# A nanobody against the helix and strand of a stress-response barrel

A leucine sits on a helix of the target, and side chains from the nanobody's CDR1 and CDR3 loops gather around it. The target is a stress-response A/B barrel domain-containing protein from Verrucomicrobiota. Every structure and outcome here is a computed prediction, with no experimental confirmation.

Target sequence: MVHHVVLFKLKPEVTPARIEEMMMNTRMQLLKIPEVLSIKCGKRIDPELPWPFFIAIDFESMDKFEIFREDPIQVKFMEEVIKPNTADSLSLDFEMDPGKDVRFS

Starting nanobody: QVQLQESGGGLVQPGGSLRLSCAASGSISSMYLVGWYRQAPGKQREQVATISGGGKIDYADSVKGRFTISRDNAKNTVYLQMNSLKPEDTAVYYCNAADMTGGGSVTKSWGQGTQVTVSS

Here is the predicted structure of the unmutated complex.
Amino acid sequence: MVHHVVLFKLKPEVTPARIEEMMMNTRMQLLKIPEVLSIKCGKRIDPELPWPFFIAIDFESMDKFEIFREDPIQVKFMEEVIKPNTADSLSLDFEMDPGKDVRFS
Amino acid sequence: QVQLQESGGGLVQPGGSLRLSCAASGSISSMYLVGWYRQAPGKQREQVATISGGGKIDYADSVKGRFTISRDNAKNTVYLQMNSLKPEDTAVYYCNAADMTGGGSVTKSWGQGTQVTVSS
């Protein structure tokens, strides 16, 4: 299982109310994409610290993540929700499969 | 996590109709998204029709005007009325629901699927 995490820096004009809209749009749009297993997103507790907003999405595999990345819904979401509101991003992909950490005998 | 069970699939002639049902083990009125997807052999699973928690309905272009999604919140059931069926509609049809599962995560649940076959 792949855990795709993106941290965002926001443009100065983005208010807490706008962040709530971004969270709702993230769920509502990206849940339509079949390869998405689950979504989590949130606001940083202290908004003065770096990276005040994050999105985390689970996929079955890297192949499923690549299909997601090219989905027209995802492309439109980036253009309409992310790009207008964010100044920077840090994308991190993690392997979350407990089976990889299990020793086989 | 919600359990989903599809029914109503079968063999039908081109131009025919079928009605699919998806019974949920929990309340569908509070879910972020519920709907129908399909997967033909050798193809990726694709959206057919969805209803959001706010009631917004979305259809794939290939089924618009022929398929109708609806729900009965009292029965926790989602329906797909499929009219004017074509051989291209042949697939396994899956029900899907997305809901909050704790810790702020929204997680999707799938049914086991029901086969729809449109014979030429």

Residues are numbered sequentially along each chain, without an antibody numbering scheme. The leucine is the target's L31, which shares its helix with M24, R27, M28 and K32. A loop containing P34 leads on to a strand running from L37 to K40.

At the start, the binder's L33, A98, V106 and K108 surround target L31, while binder D58 forms a salt bridge with target K32. CDR3 follows the strand, with backbone hydrogen bonds joining binder V106 to target I39 and binder K108 to target L37. Each trial mutates the template, meaning the best binder so far, and is judged against it.

## CDR1 on the helix, CDR3 along the strand

Following Y32G and G104T, the binder in trial 1 is predicted to bind far more weakly. In the template, Y32 of CDR1 rests against target R27 and M28, and G104 of CDR3 grazes target I39 and K40. The variant has no reliable bound structure. Stripping away the tyrosine side chain may cost packing, and threonine may restrict the loop, but the effects cannot be separated. Neither mutation is kept.

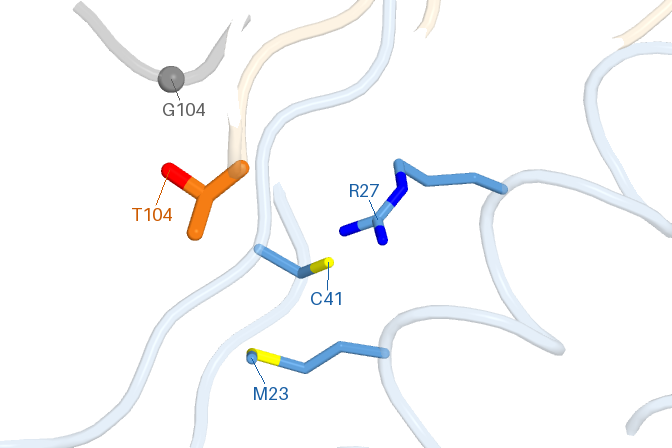
G104T beside target M23, R27 and C41, with the old residue in gray, the new one in orange and the target's residues in blue. These views use one predicted model apiece and draw its polar contacts as dashes; the text goes by what most predictions agree on, which may be fewer bonds.

Adding Y32L, S105G and T107V in trial 2 should make binding far weaker. The original side chains lie against the target at R27 and M28, at K40 and at S38, respectively, and their replacements cannot be placed with confidence. Glycine at 105 may loosen the stretch of CDR3 that follows the strand. The starting design remains the template.

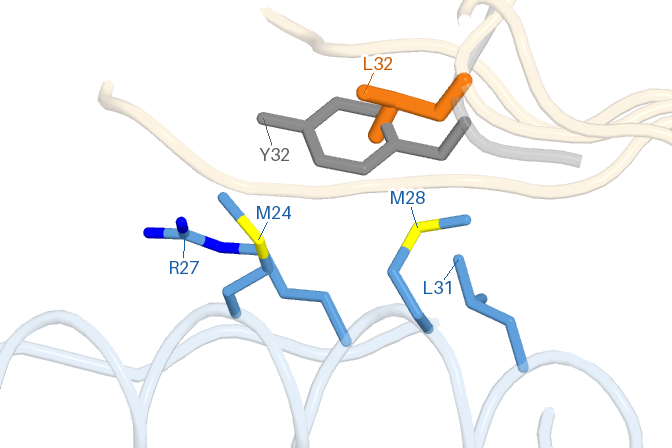
Y32L with target M24, R27, M28 and L31.

Trial 3 pairs Y32L with V106Y, and the computed outcome is strongly positive for binding. Binder L32 keeps the contacts with target R27 and M28. Binder Y106, like the valine, meets target L31 and bonds to the I39 backbone, but it also reaches R27. A broad ring can lie against both a leucine and the long side chain of an arginine, which may explain the gain, although V106Y is not tested alone. The backbone bond between binder K108 and target L37 is lost. This variant becomes the template.

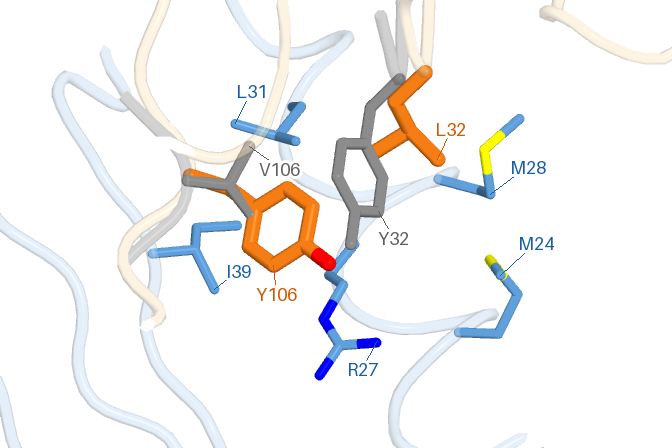
V106Y and Y32L among target M24, R27, M28, L31 and I39.

Against the template, S52A with S105T in trial 4 likely ties on binding. In CDR2, alanine settles against target M28, which the serine only brushed, and threonine at 105 preserves the contact with target K40. These modest substitutions bring no clear advantage and are not carried forward.

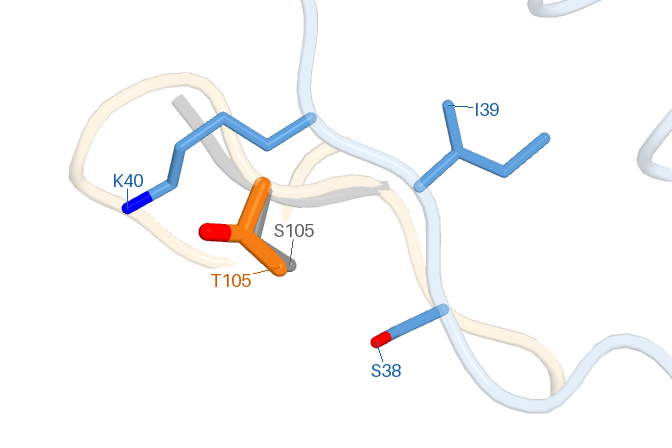
S105T next to target S38, I39 and K40.

The M31F and T107V variant of trial 5 is predicted to bind less tightly than the template. Binder position 31, in CDR1, has no lasting target contact as either residue. At 107, threonine's packing against target S38 fades to a light touch on L37 and S38, while binder K108 regains its backbone bond to L37. The looser packing or an indirect effect of phenylalanine on CDR1 could be responsible. Both mutations are dropped.

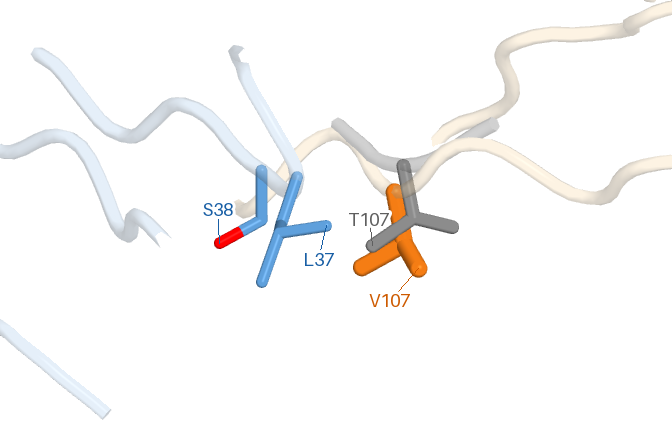
T107V alongside target L37 and S38.

## Around the target's L31

Following G104D, Y106S and T107I in trial 6, the binder is expected to bind far more weakly. No dependable complex emerges, so we must reason from the template, where G104 skims target I39 and K40, Y106 covers R27 and L31, and T107 meets S38. Serine is probably too small to replace the ring, though the other CDR3 mutations may contribute. The template stands.

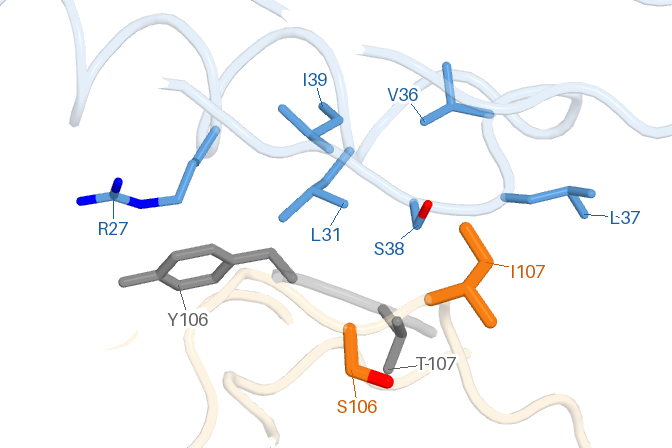
Y106S and T107I with target R27, L31 and V36 through I39.

Introducing L32G, L33R and S52K in trial 7 should weaken binding greatly. The template's leucines cover the target helix at R27, M28, L31 and K32, and S52 lies at the edge of M28. The variant's position on the target is uncertain. Plausibly, it suffers from losing hydrophobic packing while bringing positive charges toward target R27 and K32. It is set aside.

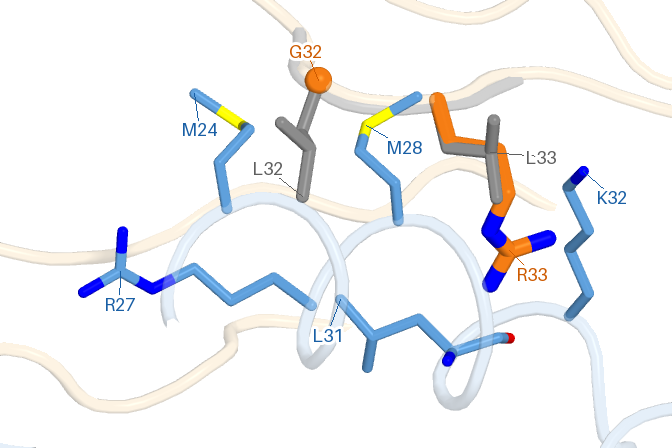
L33R and L32G laid onto the earlier design's pose, near target M24, R27, M28, L31 and K32.

For A98G, G103S and Y106F in trial 8, the computed effect on binding is strongly negative. In the template, A98 and Y106 both touch target L31, and G103 just reaches K40. Phenylalanine keeps the ring, yet no convincing bound arrangement results, so a ring at 106 is not sufficient. The missing hydroxyl, the missing alanine methyl or a less flexible loop could each matter. None is kept.

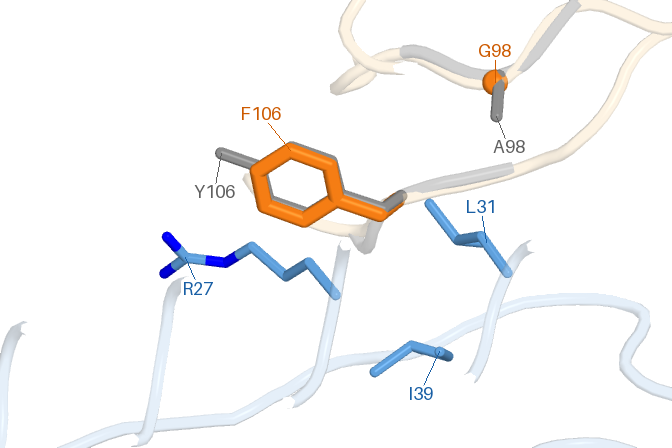
Y106F and A98G around target R27, L31 and I39.

Against the template, L32M with L33Q in trial 9 likely loses on binding. Binder M32 extends to target M24 while keeping R27 and M28. Binder Q33 still touches L31, stops packing against K32, and hydrogen-bonds to the backbones of M28 and K32. Elsewhere, binder K56 and D58 gain packing against target M28 and K32, respectively, and the K108 backbone bond to target L37 returns.

The added contacts do not explain a loss. One possibility is that burying a polar glutamine costs more than its hydrogen bonds repay. The template keeps its leucines.

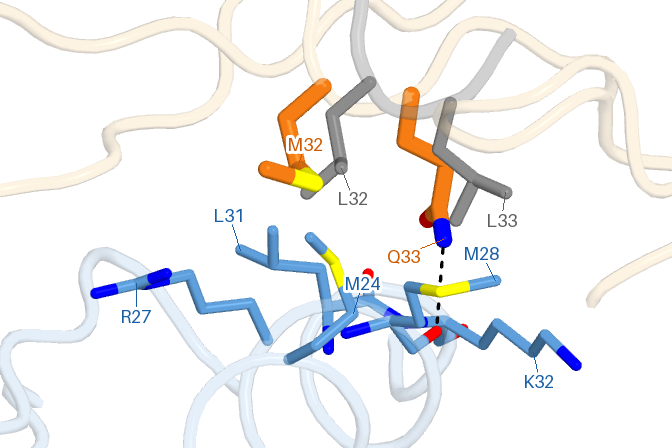
L32M and L33Q facing target M24, R27, M28, L31 and K32.

## CDR2 and the flanks of CDR3

With G53N and S105L, the complex in trial 10 is modelled as tighter than the template's. Binder position 53, in CDR2, makes no consistent target contact before or after. Leucine at 105 lies against target K40 as serine did, and may better suit the hydrocarbon stem of that lysine, though the credit belongs to the pair. Binder T107 no longer packs against target S38. Both mutations enter the template.

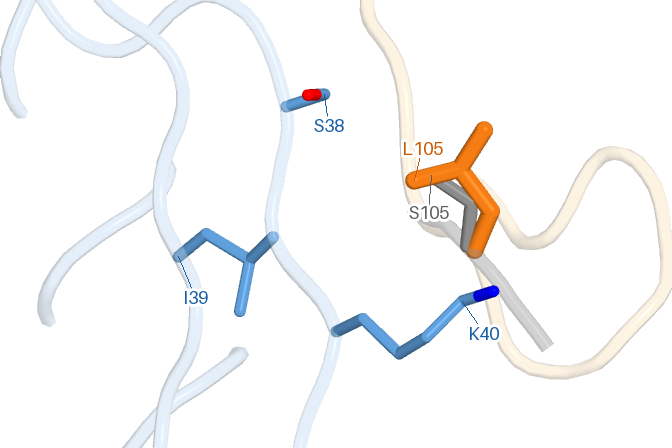
S105L beside target S38, I39 and K40.

Following L33V and A98I in trial 11, predicted binding is far weaker. In this template, L33 touches target M28, L31 and K32, and A98 also meets L31. The variant cannot be placed reliably. Shortening one side chain while enlarging the other may spoil the fit around L31, even though both stay hydrophobic. The template is unchanged.

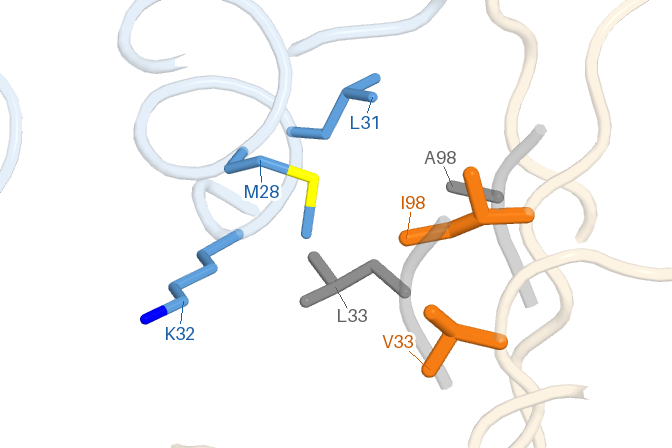
L33V and A98I near target M28, L31 and K32.

Adding I57L, D99Y and T107V in trial 12 should make binding tighter. Binder positions 57 in CDR2 and 99 in CDR3 have no persistent target contact in either form, and 107 only brushes target L37 and S38 before and after. The contacts do not explain the gain. Notice that T107V also appears in losing trials 2 and 5, a reminder that a combination says little about any single member. All three mutations are carried forward.

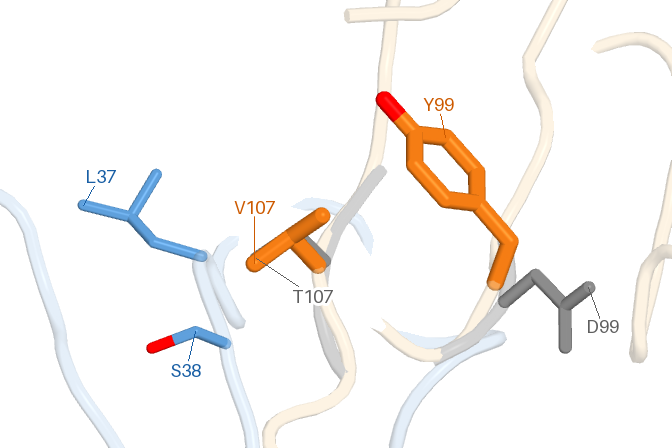
T107V and D99Y, with target L37 and S38.

## The helix face and the neighbouring I39

Trial 13 combines L32I, G103S and Y106N, and the computed result is a large loss in binding. Binder I32 leaves target R27 and M28 for L31, and S103 loses the faint contact with K40. Binder N106 retains the tyrosine's contacts, adding packing against target I39 and a further hydrogen bond to its backbone. Binder M100 and L105 also pick up target R27 and S38, respectively. These additions may fail to make up for poorer hydrophobic cover of the helix. The variant is dropped.

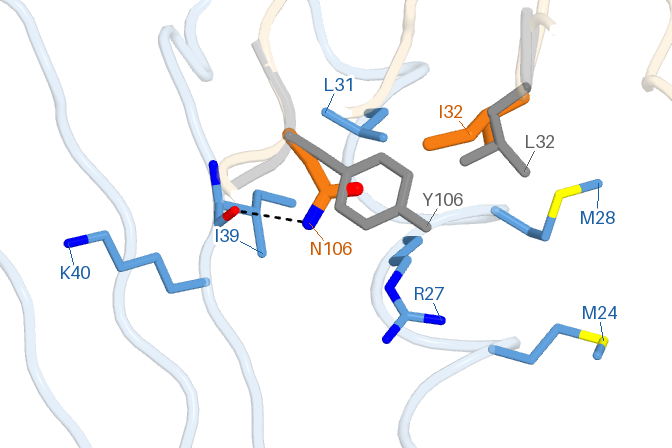
Y106N and L32I among target M24, R27, M28, L31, I39 and K40.

Against the template, L33V, G103N and G104D in trial 14 likely lose on binding. Valine at 33 keeps target M28 and K32 but no longer reaches L31, a plausible cause. Binder N103 and D104 stay at the margin near the strand, with D104 also grazing target R27. The loss is smaller than in trial 11, which hints that A98I did harm there, although the backgrounds differ. The template stands.

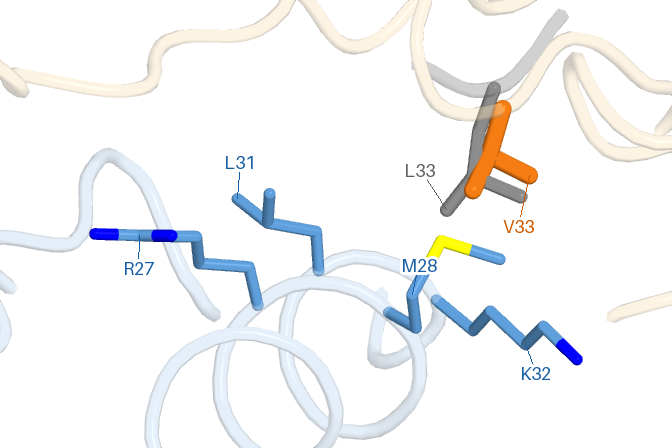
L33V with target R27, M28, L31 and K32.

The L32R, T50S and S52G variant of trial 15 is expected to bind far less tightly. Where leucine lay against target R27 and M28, arginine only skims M28. Binder positions 50 and 52 keep their marginal contacts with target K32 and M28. Lost packing and repulsion from R27 are reasonable suspects, though the CDR2 mutations could also alter that loop. None is retained.

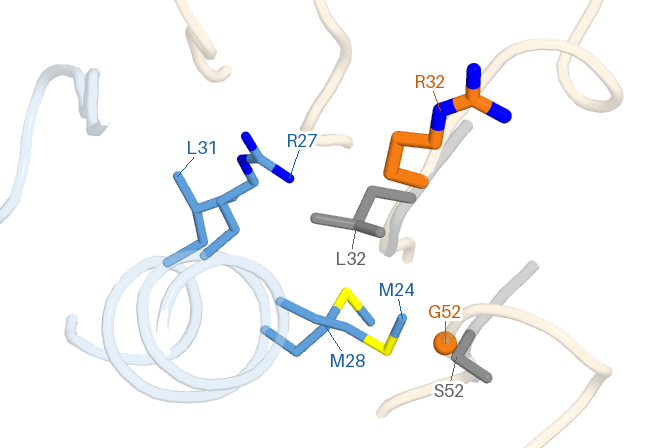
L32R and S52G near target M24, R27, M28 and L31.

Following L33N, D58S and Y106L in trial 16, the binder is predicted to hold the target far more weakly. The mutations remove the leucine on target M28, L31 and K32, the negative charge paired with K32, and the ring over R27 and L31. With no trustworthy structure for the variant, any of these could be the main cost. The template is unchanged.

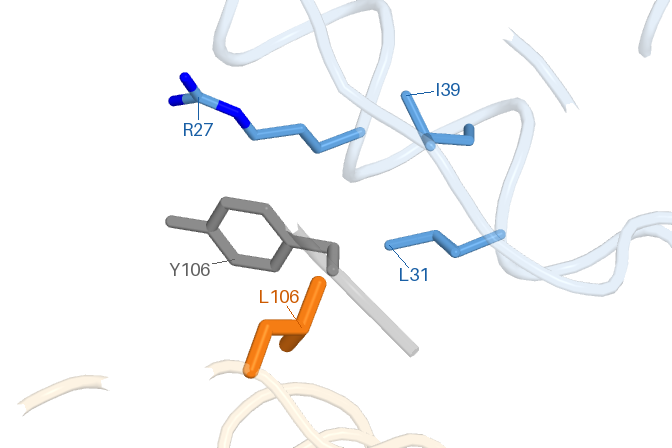
Y106L laid onto the earlier design's pose, beside target R27, L31 and I39.

Adding Y106I and V107Y in trial 17 should make binding much weaker. In effect, the tyrosine moves from a position against target R27 and L31 to one that only brushes L37 and S38. The new contacts are uncertain, but adjacent side chains in an extended chain point in opposite directions, so a ring at 107 probably cannot stand in for one at 106. Neither mutation is kept.

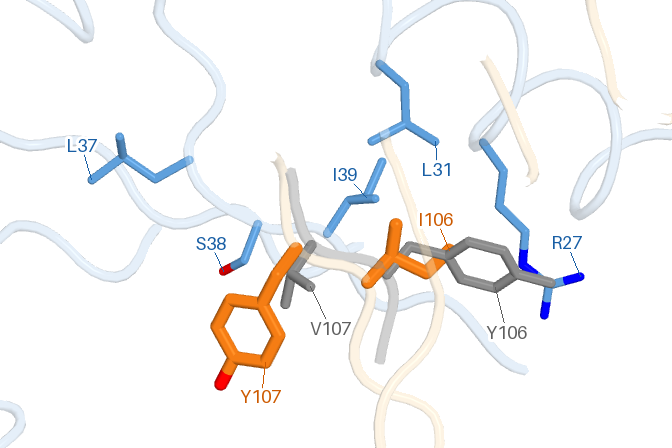
Y106I and V107Y with target R27, L31, L37, S38 and I39.

## The whole interface

The best design is the template from trial 12, which is predicted to bind far better than the start. It carries Y32L, G53N, I57L, D99Y, S105L, V106Y and T107V.

Final nanobody: QVQLQESGGGLVQPGGSLRLSCAASGSISSMLLVGWYRQAPGKQREQVATISNGGKLDYADSVKGRFTISRDNAKNTVYLQMNSLKPEDTAVYYCNAAYMTGGGLYVKSWGQGTQVTVSS

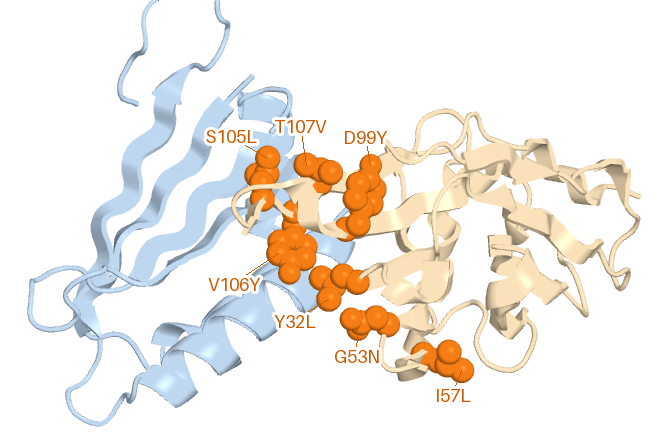
The final complex, with the target in pale blue, the binder in pale orange and the side chains that differ from the start as orange spheres.

The predictions favor close hydrophobic cover of the target helix at R27, M28 and L31. On the binder, that means leucines at 32 and 33, a small alanine at 98, and tyrosine at 106, whose backbone also pairs with target I39. Leucine at 105, against target K40, belongs to a favored pair of mutations. The other retained mutations, at 53, 57, 99 and 107, have no clear explanation in the contacts.

Polar and framework contacts surround this core. Binder D58 forms the salt bridge with target K32, Y37 hydrogen-bonds to the K32 backbone, and K108 bonds to the backbones of target L31, I33 and V36. Binder Y37, R45 and W110 lie against target P34, and Q44 against I67. Preserving these is sensible, though none is tested individually.

The predictions disfavor combinations that put glycine or arginine at binder position 32, shorten L33 or make it polar, resize A98, or replace Y106. Every variant that replaces G103 or G104 also fares worse, always alongside other mutations. Extra hydrogen bonds do not guarantee better predicted binding here, and the favored designs keep their nonpolar fit around the target's L31.